Researcher: The target is an FeS cluster biogenesis domain-containing protein from Lactobacillales: MELTFDDAAIAKLSPMLGPDRQLLLTFEDGVGPYSQHAMIHMQVQFTLNIIPANVTPADYDVALASNLGPVRIKGYSQEDLDEHLTLRFKANMDVFTLSGDGGLIDGNVGLIDFTQQQK

The starting binder is a nanobody, numbered sequentially along its chain: QVQLQESGGGLEQPGGSLRLSCATSGVTFRLILAGWYRQAPGKQRELVATFTVRGVINYADFVEGRFTISRDNAKNTVYLQMNGLRPEDTAVYYCHALFLDEETGLLYNYWGQGTQVTVSS

Predicted complex (target, then binder):
Amino acid sequence: MELTFDDAAIAKLSPMLGPDRQLLLTFEDGVGPYSQHAMIHMQVQFTLNIIPANVTPADYDVALASNLGPVRIKGYSQEDLDEHLTLRFKANMDVFTLSGDGGLIDGNVGLIDFTQQQK
Amino acid sequence: QVQLQESGGGLEQPGGSLRLSCATSGVTFRLILAGWYRQAPGKQRELVATFTVRGVINYADFVEGRFTISRDNAKNTVYLQMNGLRPEDTAVYYCHALFLDEETGLLYNYWGQGTQVTVSS
Repeated sequence: MELTFDDAAIAKLSPMLGPDRQLLLTFEDGVGPYSQHAMIHMQVQFTLNIIPANVTPADYDVALASNLGPVRIKGYSQEDLDEHLTLRFKANMDVFTLSGDGGLIDGNVGLIDFTQQQK
Repeated sequence: QVQLQESGGGLEQPGGSLRLSCATSGVTFRLILAGWYRQAPGKQRELVATFTVRGVINYADFVEGRFTISRDNAKNTVYLQMNGLRPEDTAVYYCHALFLDEETGLLYNYWGQGTQVTVSS
């Protein structure tokens, strides 16, 4: 299973990345510290997260290979994903889209940078 | 140790031109993206132009076709040709590069120290 960021996604993310950061692709099921309960209304929803590299969050037990290095997911969310994934950034709408072998998976993938948070 | 060194800034008249250069050294990692940002006093740093290693170029809307980003691979140098300069282009311009260490999977985000561009009003 592998993930590809398109060139627009790379450009959007690049100033936010670094060796002290890691990427998550979070299934929005309300489980764990990076998922929101309000987004679990029986829909397949994902969010791209930036978190500190020195944290190993519970339930994120699978790493996808990508052109931006490893991206961690909740292993059970693979049931809602495909073998070849693509994240594209739509600059006009300021949103990412997630697609797989079968087509669009989530047309509204958000970006949350938890390294800027203060809790 | 990686270094990004900008040069080519200075004072210009409206409508004038400048060519910024960014020389890179000390890098053995895979280049993912390189480009230029700028920061005027009291403002946030903003994207001007980027290219990916595949050659896809992205310009900020305010560029309006006036600037051209390019690369000389033989010299490990990234350029920004700035034409039609305006007073609002006055800022410090920063070279930026993102690299991937394929052995560790770590990404490295490097910035130059900046070069001042001033366009008289």

How does it sit?

Modeller: None of these binders has been made or assayed, so structures and outcomes alike are predictions. CDR1 and CDR2 lie along a target helix: binder I32 meets I10, L33 covers I10, A11 and S14, and T52 and V56 rest against D7, with T52 hydrogen-bonding to it. In CDR3, H96 and L98 meet target S14, L98 and L107 reach L17, and L107 also contacts L68. Binder L106 and Y108 lie against P19, while N109 hydrogen-bonds to the backbone of S14, P15 and L17.

Researcher: What does V56S do in CDR2?

Modeller: The modelled interface deteriorates. Valine leans on target D7, whereas the serine variant has no reliable placement. Serine may be too small and polar to provide the same cover.

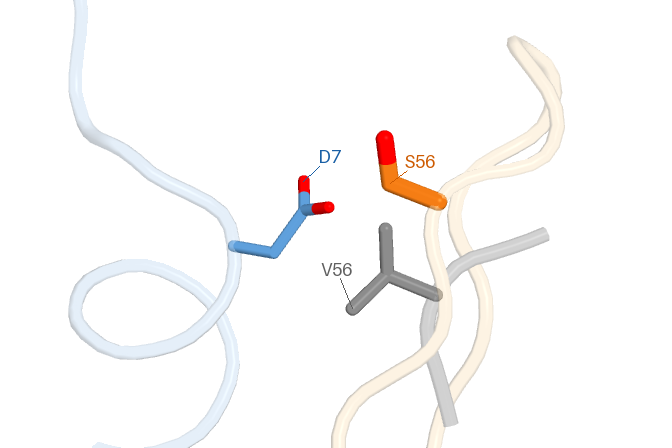
V56S beside target D7, with the old side chain gray, the new one orange and target residues blue. In every panel, a dashed line is a polar contact in that particular model; some don't hold up in repeat predictions, and the text doesn't count them.

Researcher: And L98Y in CDR3?

Modeller: The modelled interaction gets much weaker. Leucine fits against target S14 and L17, and with tyrosine the complex becomes uncertain. A rigid ring probably needs more room than this spot offers.

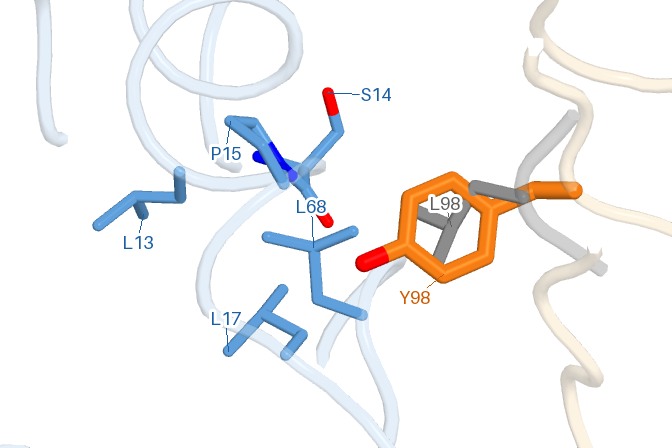
L98Y, overlaid on the earlier pose, near target S14 and L17.

Researcher: How about L33M in CDR1?

Modeller: That variant is far less likely to bind, by the model. Leucine spans target I10, A11 and S14, but methionine yields no dependable arrangement. Both are hydrophobic, so the longer, unbranched shape may be the problem.

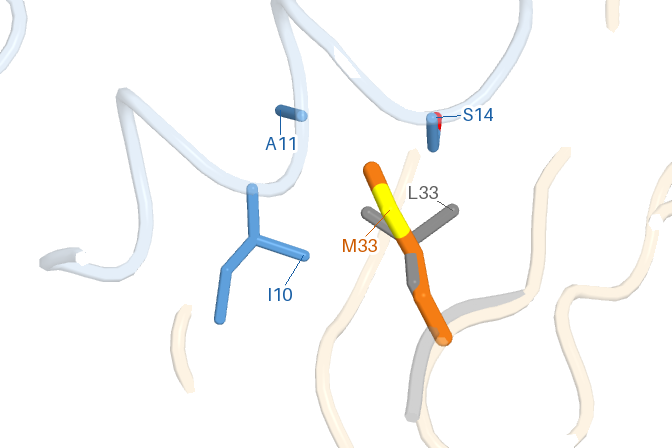
L33M, overlaid on the earlier pose, with target I10, A11 and S14.

Researcher: What happens with G105R in CDR3?

Modeller: The modelled interface deteriorates sharply. Glycine only brushes target G69 and P70, and the arginine variant cannot be placed with confidence. Its length or charge may suit that surface poorly.

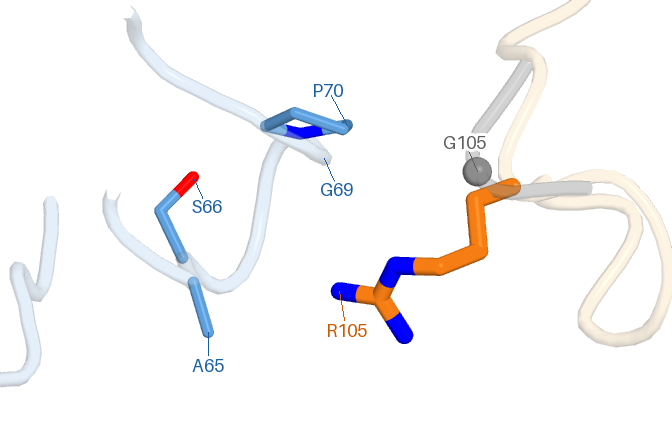
G105R near target G69 and P70.

Researcher: And L100I, in the same loop?

Modeller: The modelled interaction gets weaker. Leucine grazes target N67 and G69, and isoleucine leaves the docking uncertain. Such faint contacts do not explain the loss.

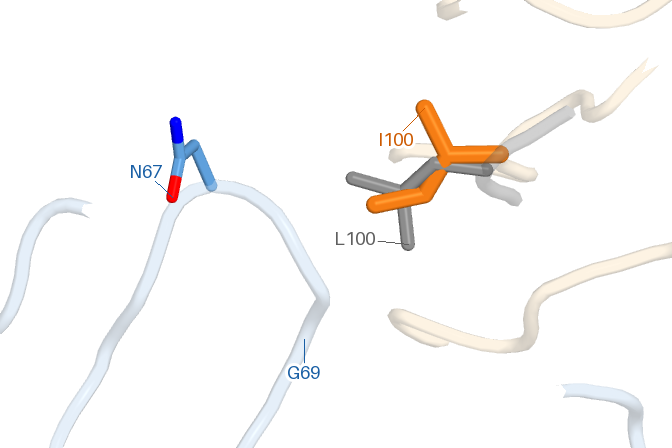
L100I beside target N67 and G69.

Researcher: What about I57L+L100I+G105Q?

Modeller: The modelled interface improves, and this becomes the working design. Binder Q105 now rests on target P70, I100 skims only G69, and I32 gains contact with L68. Position 57 in CDR2 makes no lasting contact before or after. Glutamine may supply uncharged surface for the proline, but no single substitution can take the credit, and L100I alone was unfavorable.

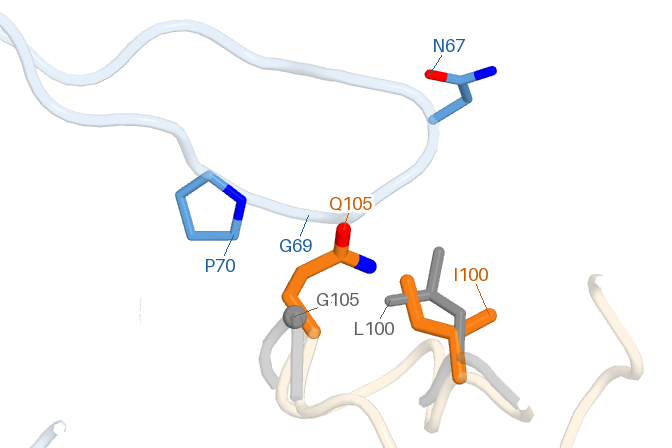
G105Q and L100I with target N67, G69 and P70.

Researcher: Does F99Y in CDR3 change anything?

Modeller: The modelled interaction is essentially unchanged. Neither ring engages the target consistently, so the added hydroxyl presumably has little to do. The working design keeps F99.

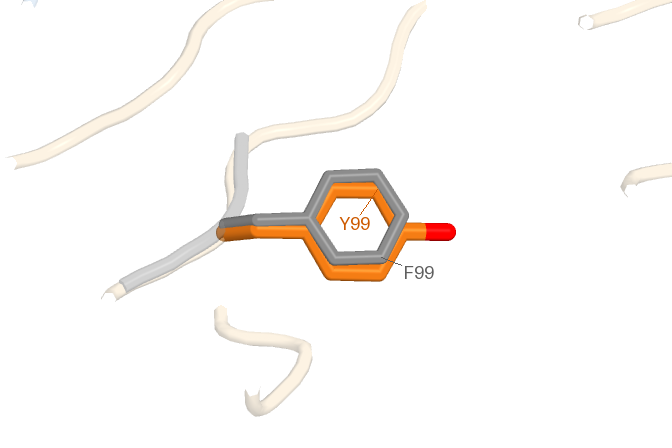
F99Y, with no target residue close enough to draw.

Researcher: How does N58W+L98V+Y108V fare?

Modeller: By the model, it is much less likely to bind. Beforehand, binder N58 in CDR2 just reaches target A11, L98 meets S14 and L17, and Y108 covers P19. Afterwards, there is no trustworthy pose. Tryptophan could crowd the helix and the valines could leave gaps, but their effects cannot be separated.

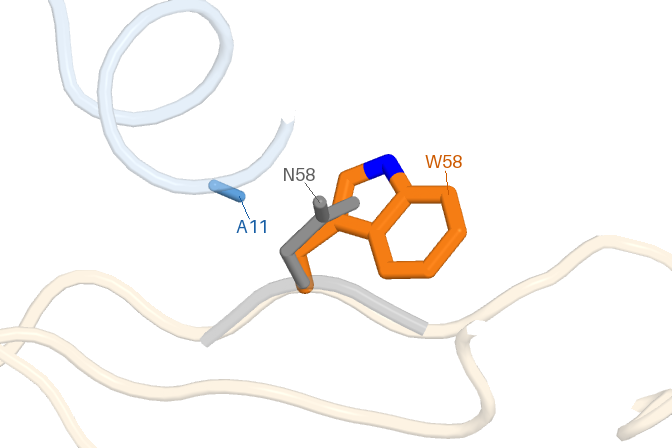
N58W, overlaid on the earlier pose, beside target A11.

Researcher: What does L33I do?

Modeller: The modelled interaction gets stronger, so I33 joins the working design. Isoleucine contacts target I10 and A11, just as leucine does in this background. Given the methionine result, a compact, branched shape seems to suit the helix, although the contacts do not show why isoleucine beats leucine.

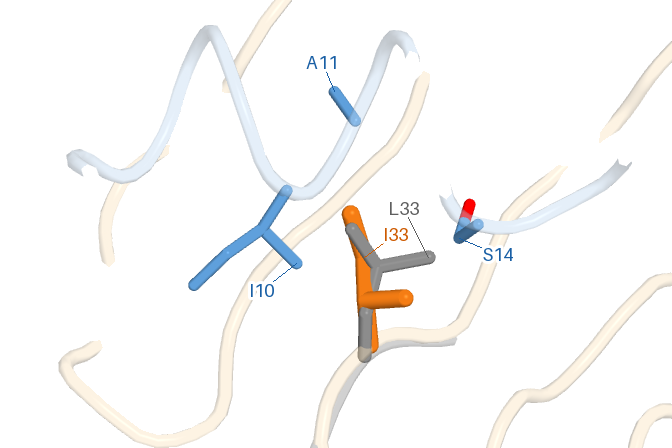
L33I with target I10, A11 and S14.

Researcher: And L107F in CDR3?

Modeller: The modelled interface deteriorates greatly. Leucine bridges target L17 and L68, while phenylalanine gives no settled binding geometry. A flat ring may fit poorly between those leucines.

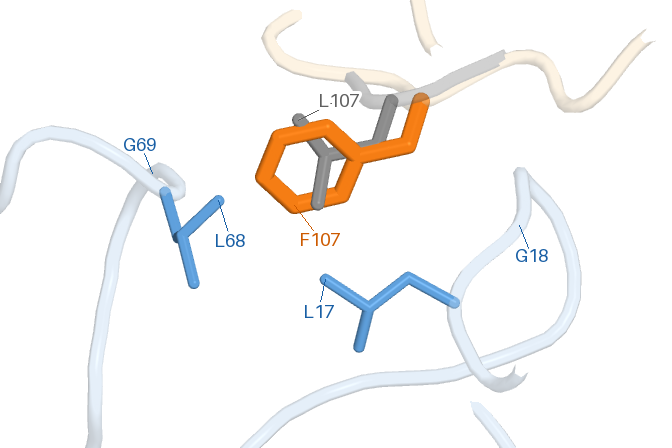
L107F near target L17 and L68.

Researcher: What comes of T52V+L106F+L107N?

Modeller: The modelled interaction gets far weaker. Binder V52 touches target D7 and I10 but lacks threonine's hydrogen bond. The V56 backbone bonds to D7 instead, and a salt bridge from binder R54 to D7 disappears. F106 loses leucine's light touch on P19. N107 meets G18 and hydrogen-bonds to the backbone of G18 and L68, giving up the hydrophobic contact with L17 and L68. That trade may be costly, though it is not isolated here.

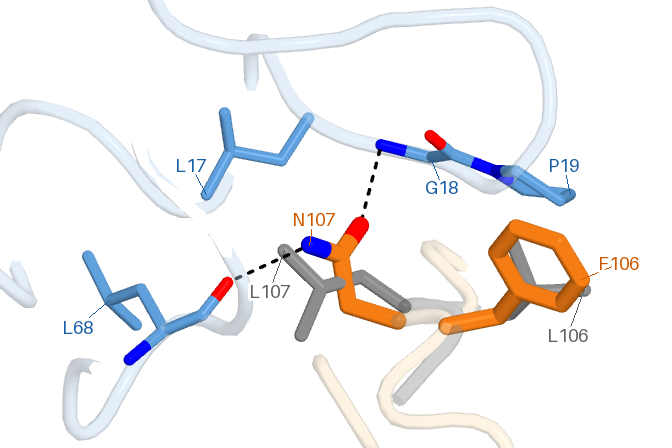
L107N and L106F with target L17, G18, P19 and L68.

Researcher: How about N109S in CDR3?

Modeller: This variant is more likely to bind, by the model, and becomes the working design. Asparagine hydrogen-bonds to the backbone of target S14, P15 and L17, whereas serine merely skirts L17, G18 and P19. The contacts do not explain the gain, though a smaller residue might let neighbors settle better.

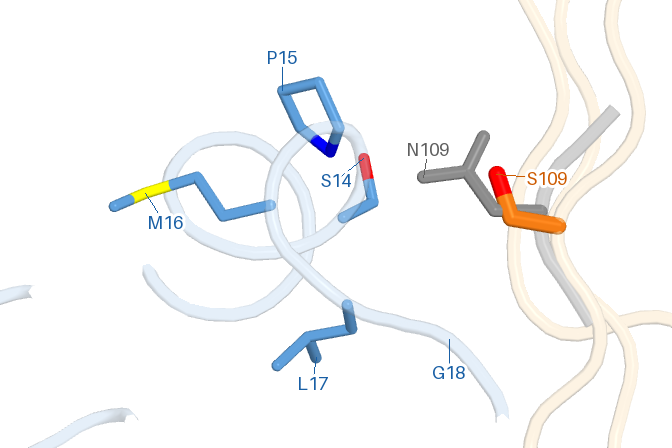
N109S alongside target residues S14 through G18.

Researcher: And I32F in CDR1?

Modeller: The modelled interface deteriorates severely. Isoleucine links target I10 on the helix with L68 in a loop, and no credible complex emerges with phenylalanine. The ring is probably too bulky there.

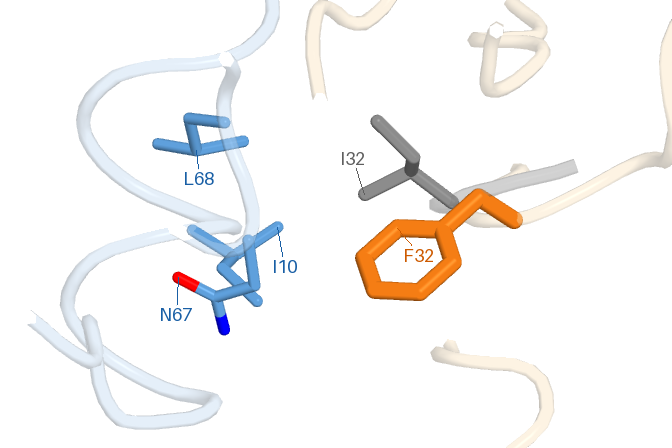
I32F, overlaid on the earlier pose, near target I10 and L68.

Researcher: What does L107F do with S109 present?

Modeller: Again, the modelled interaction gets much weaker. Leucine now contacts target G18 as well as L17 and L68, and phenylalanine once more leaves the pose unresolved. The nearby serine evidently does not accommodate it.

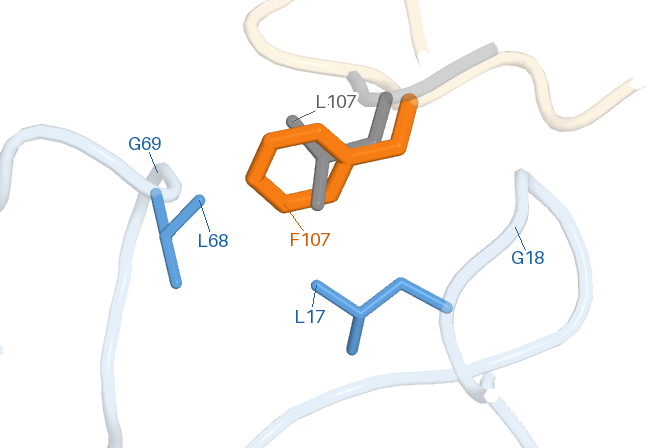
L107F with target L17, G18, L68 and G69.

Researcher: And T52V by itself?

Modeller: The modelled interface holds about level, and T52 stays. Valine keeps contact with target D7 and adds I10, while the V56 backbone bonds to D7. Lost are threonine's hydrogen bond, the R54 salt bridge and the contact of binder I32 with I10. These changes may offset each other. This points to L106F or L107N in the earlier triple variant, although the background differs.

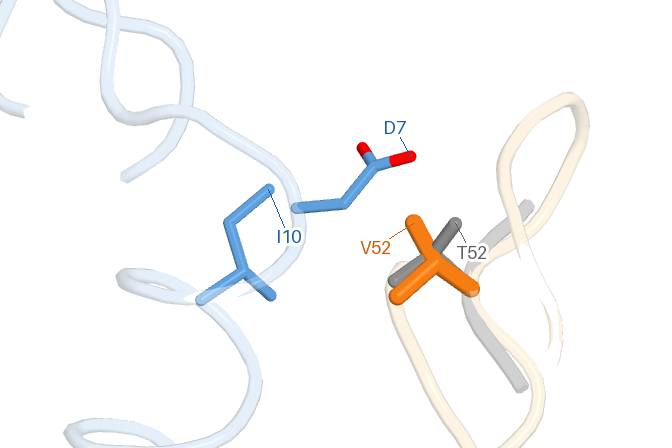
T52V beside target D7 and I10.

Researcher: What about T50A in CDR2?

Modeller: By the model, the variant is less likely to bind. Threonine lightly touches target A11, alanine falls out of steady contact, and binder L107 loses G18. Threonine may help position the surrounding loops.

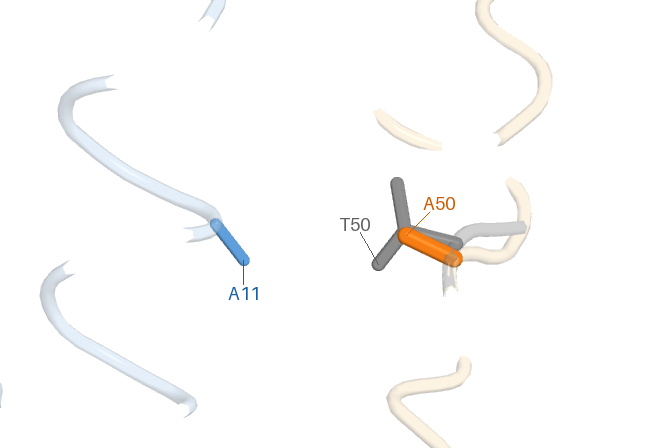
T50A near target A11.

Researcher: How does L98F fare?

Modeller: The modelled interface deteriorates markedly. Leucine's fit against target S14 and L17 gives way to an uncertain complex. Phenylalanine lacks tyrosine's hydroxyl, so the ring itself looks like the shared difficulty.

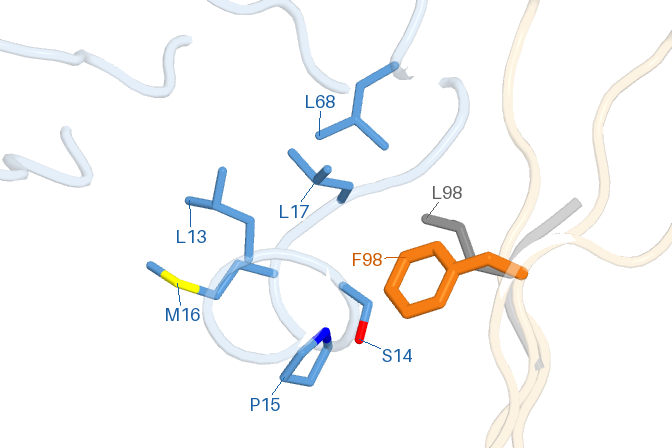
L98F, overlaid on the earlier pose, near target S14 and L17.

Researcher: And L107W?

Modeller: The modelled interaction gets far weaker. Tryptophan keeps target L17, G18 and L68, adds R21 and Q22, and hydrogen-bonds to the L68 backbone. Binder Q105 also picks up P70, but I32 loses I10. As with phenylalanine, the ring may distort the fit, here despite reaching more of the target.

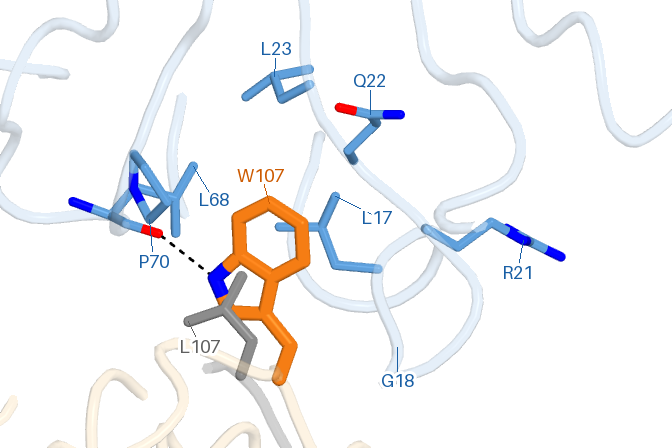
L107W with target L17, G18, R21, Q22 and L68.

Researcher: Which design comes out best overall?

Modeller: The one carrying L33I+I57L+L100I+G105Q+N109S, which has a confidently modelled interface and is predicted to be far more likely to bind than the start: QVQLQESGGGLEQPGGSLRLSCATSGVTFRLIIAGWYRQAPGKQRELVATFTVRGVLNYADFVEGRFTISRDNAKNTVYLQMNGLRPEDTAVYYCHALFIDEETQLLYSYWGQGTQVTVSS

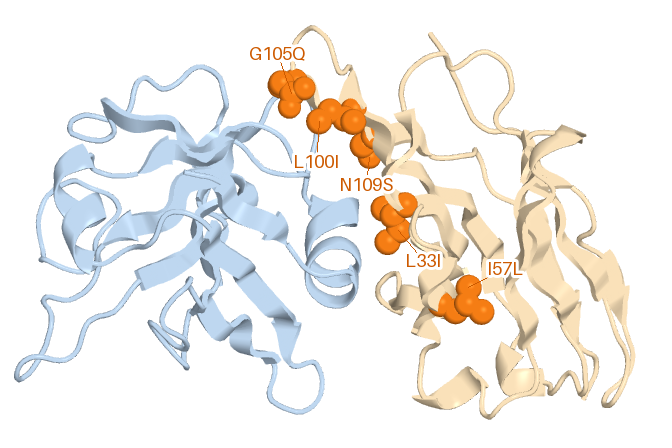
The final complex, with the target pale blue, the binder pale orange and side chains that differ from the start as orange spheres.

Researcher: So what does this target want from a binder?

Modeller: The predictions favor medium-sized, branched hydrophobic side chains at the center: binder I32 against target I10 and L68, I33 against I10 and A11, L98 against S14 and L17, and L107 against L17, G18 and L68. Around them, binder H96 meets S14, Y108 covers P19, and framework Y37 and W111 rest on P15. Target D7 takes a salt bridge from R54, cover from V56 and a hydrogen bond from T52, though valine at 52 does about as well.

At the binder's edges, they favor threonine over alanine at 50, serine over asparagine at 109, and Q105 in company with L57 and I100. They argue against aromatic rings at 32, 98 and 107, methionine at 33, serine at 56 and arginine at 105. In these models, a fitting shape appears to matter more than extra bulk or hydrogen bonds.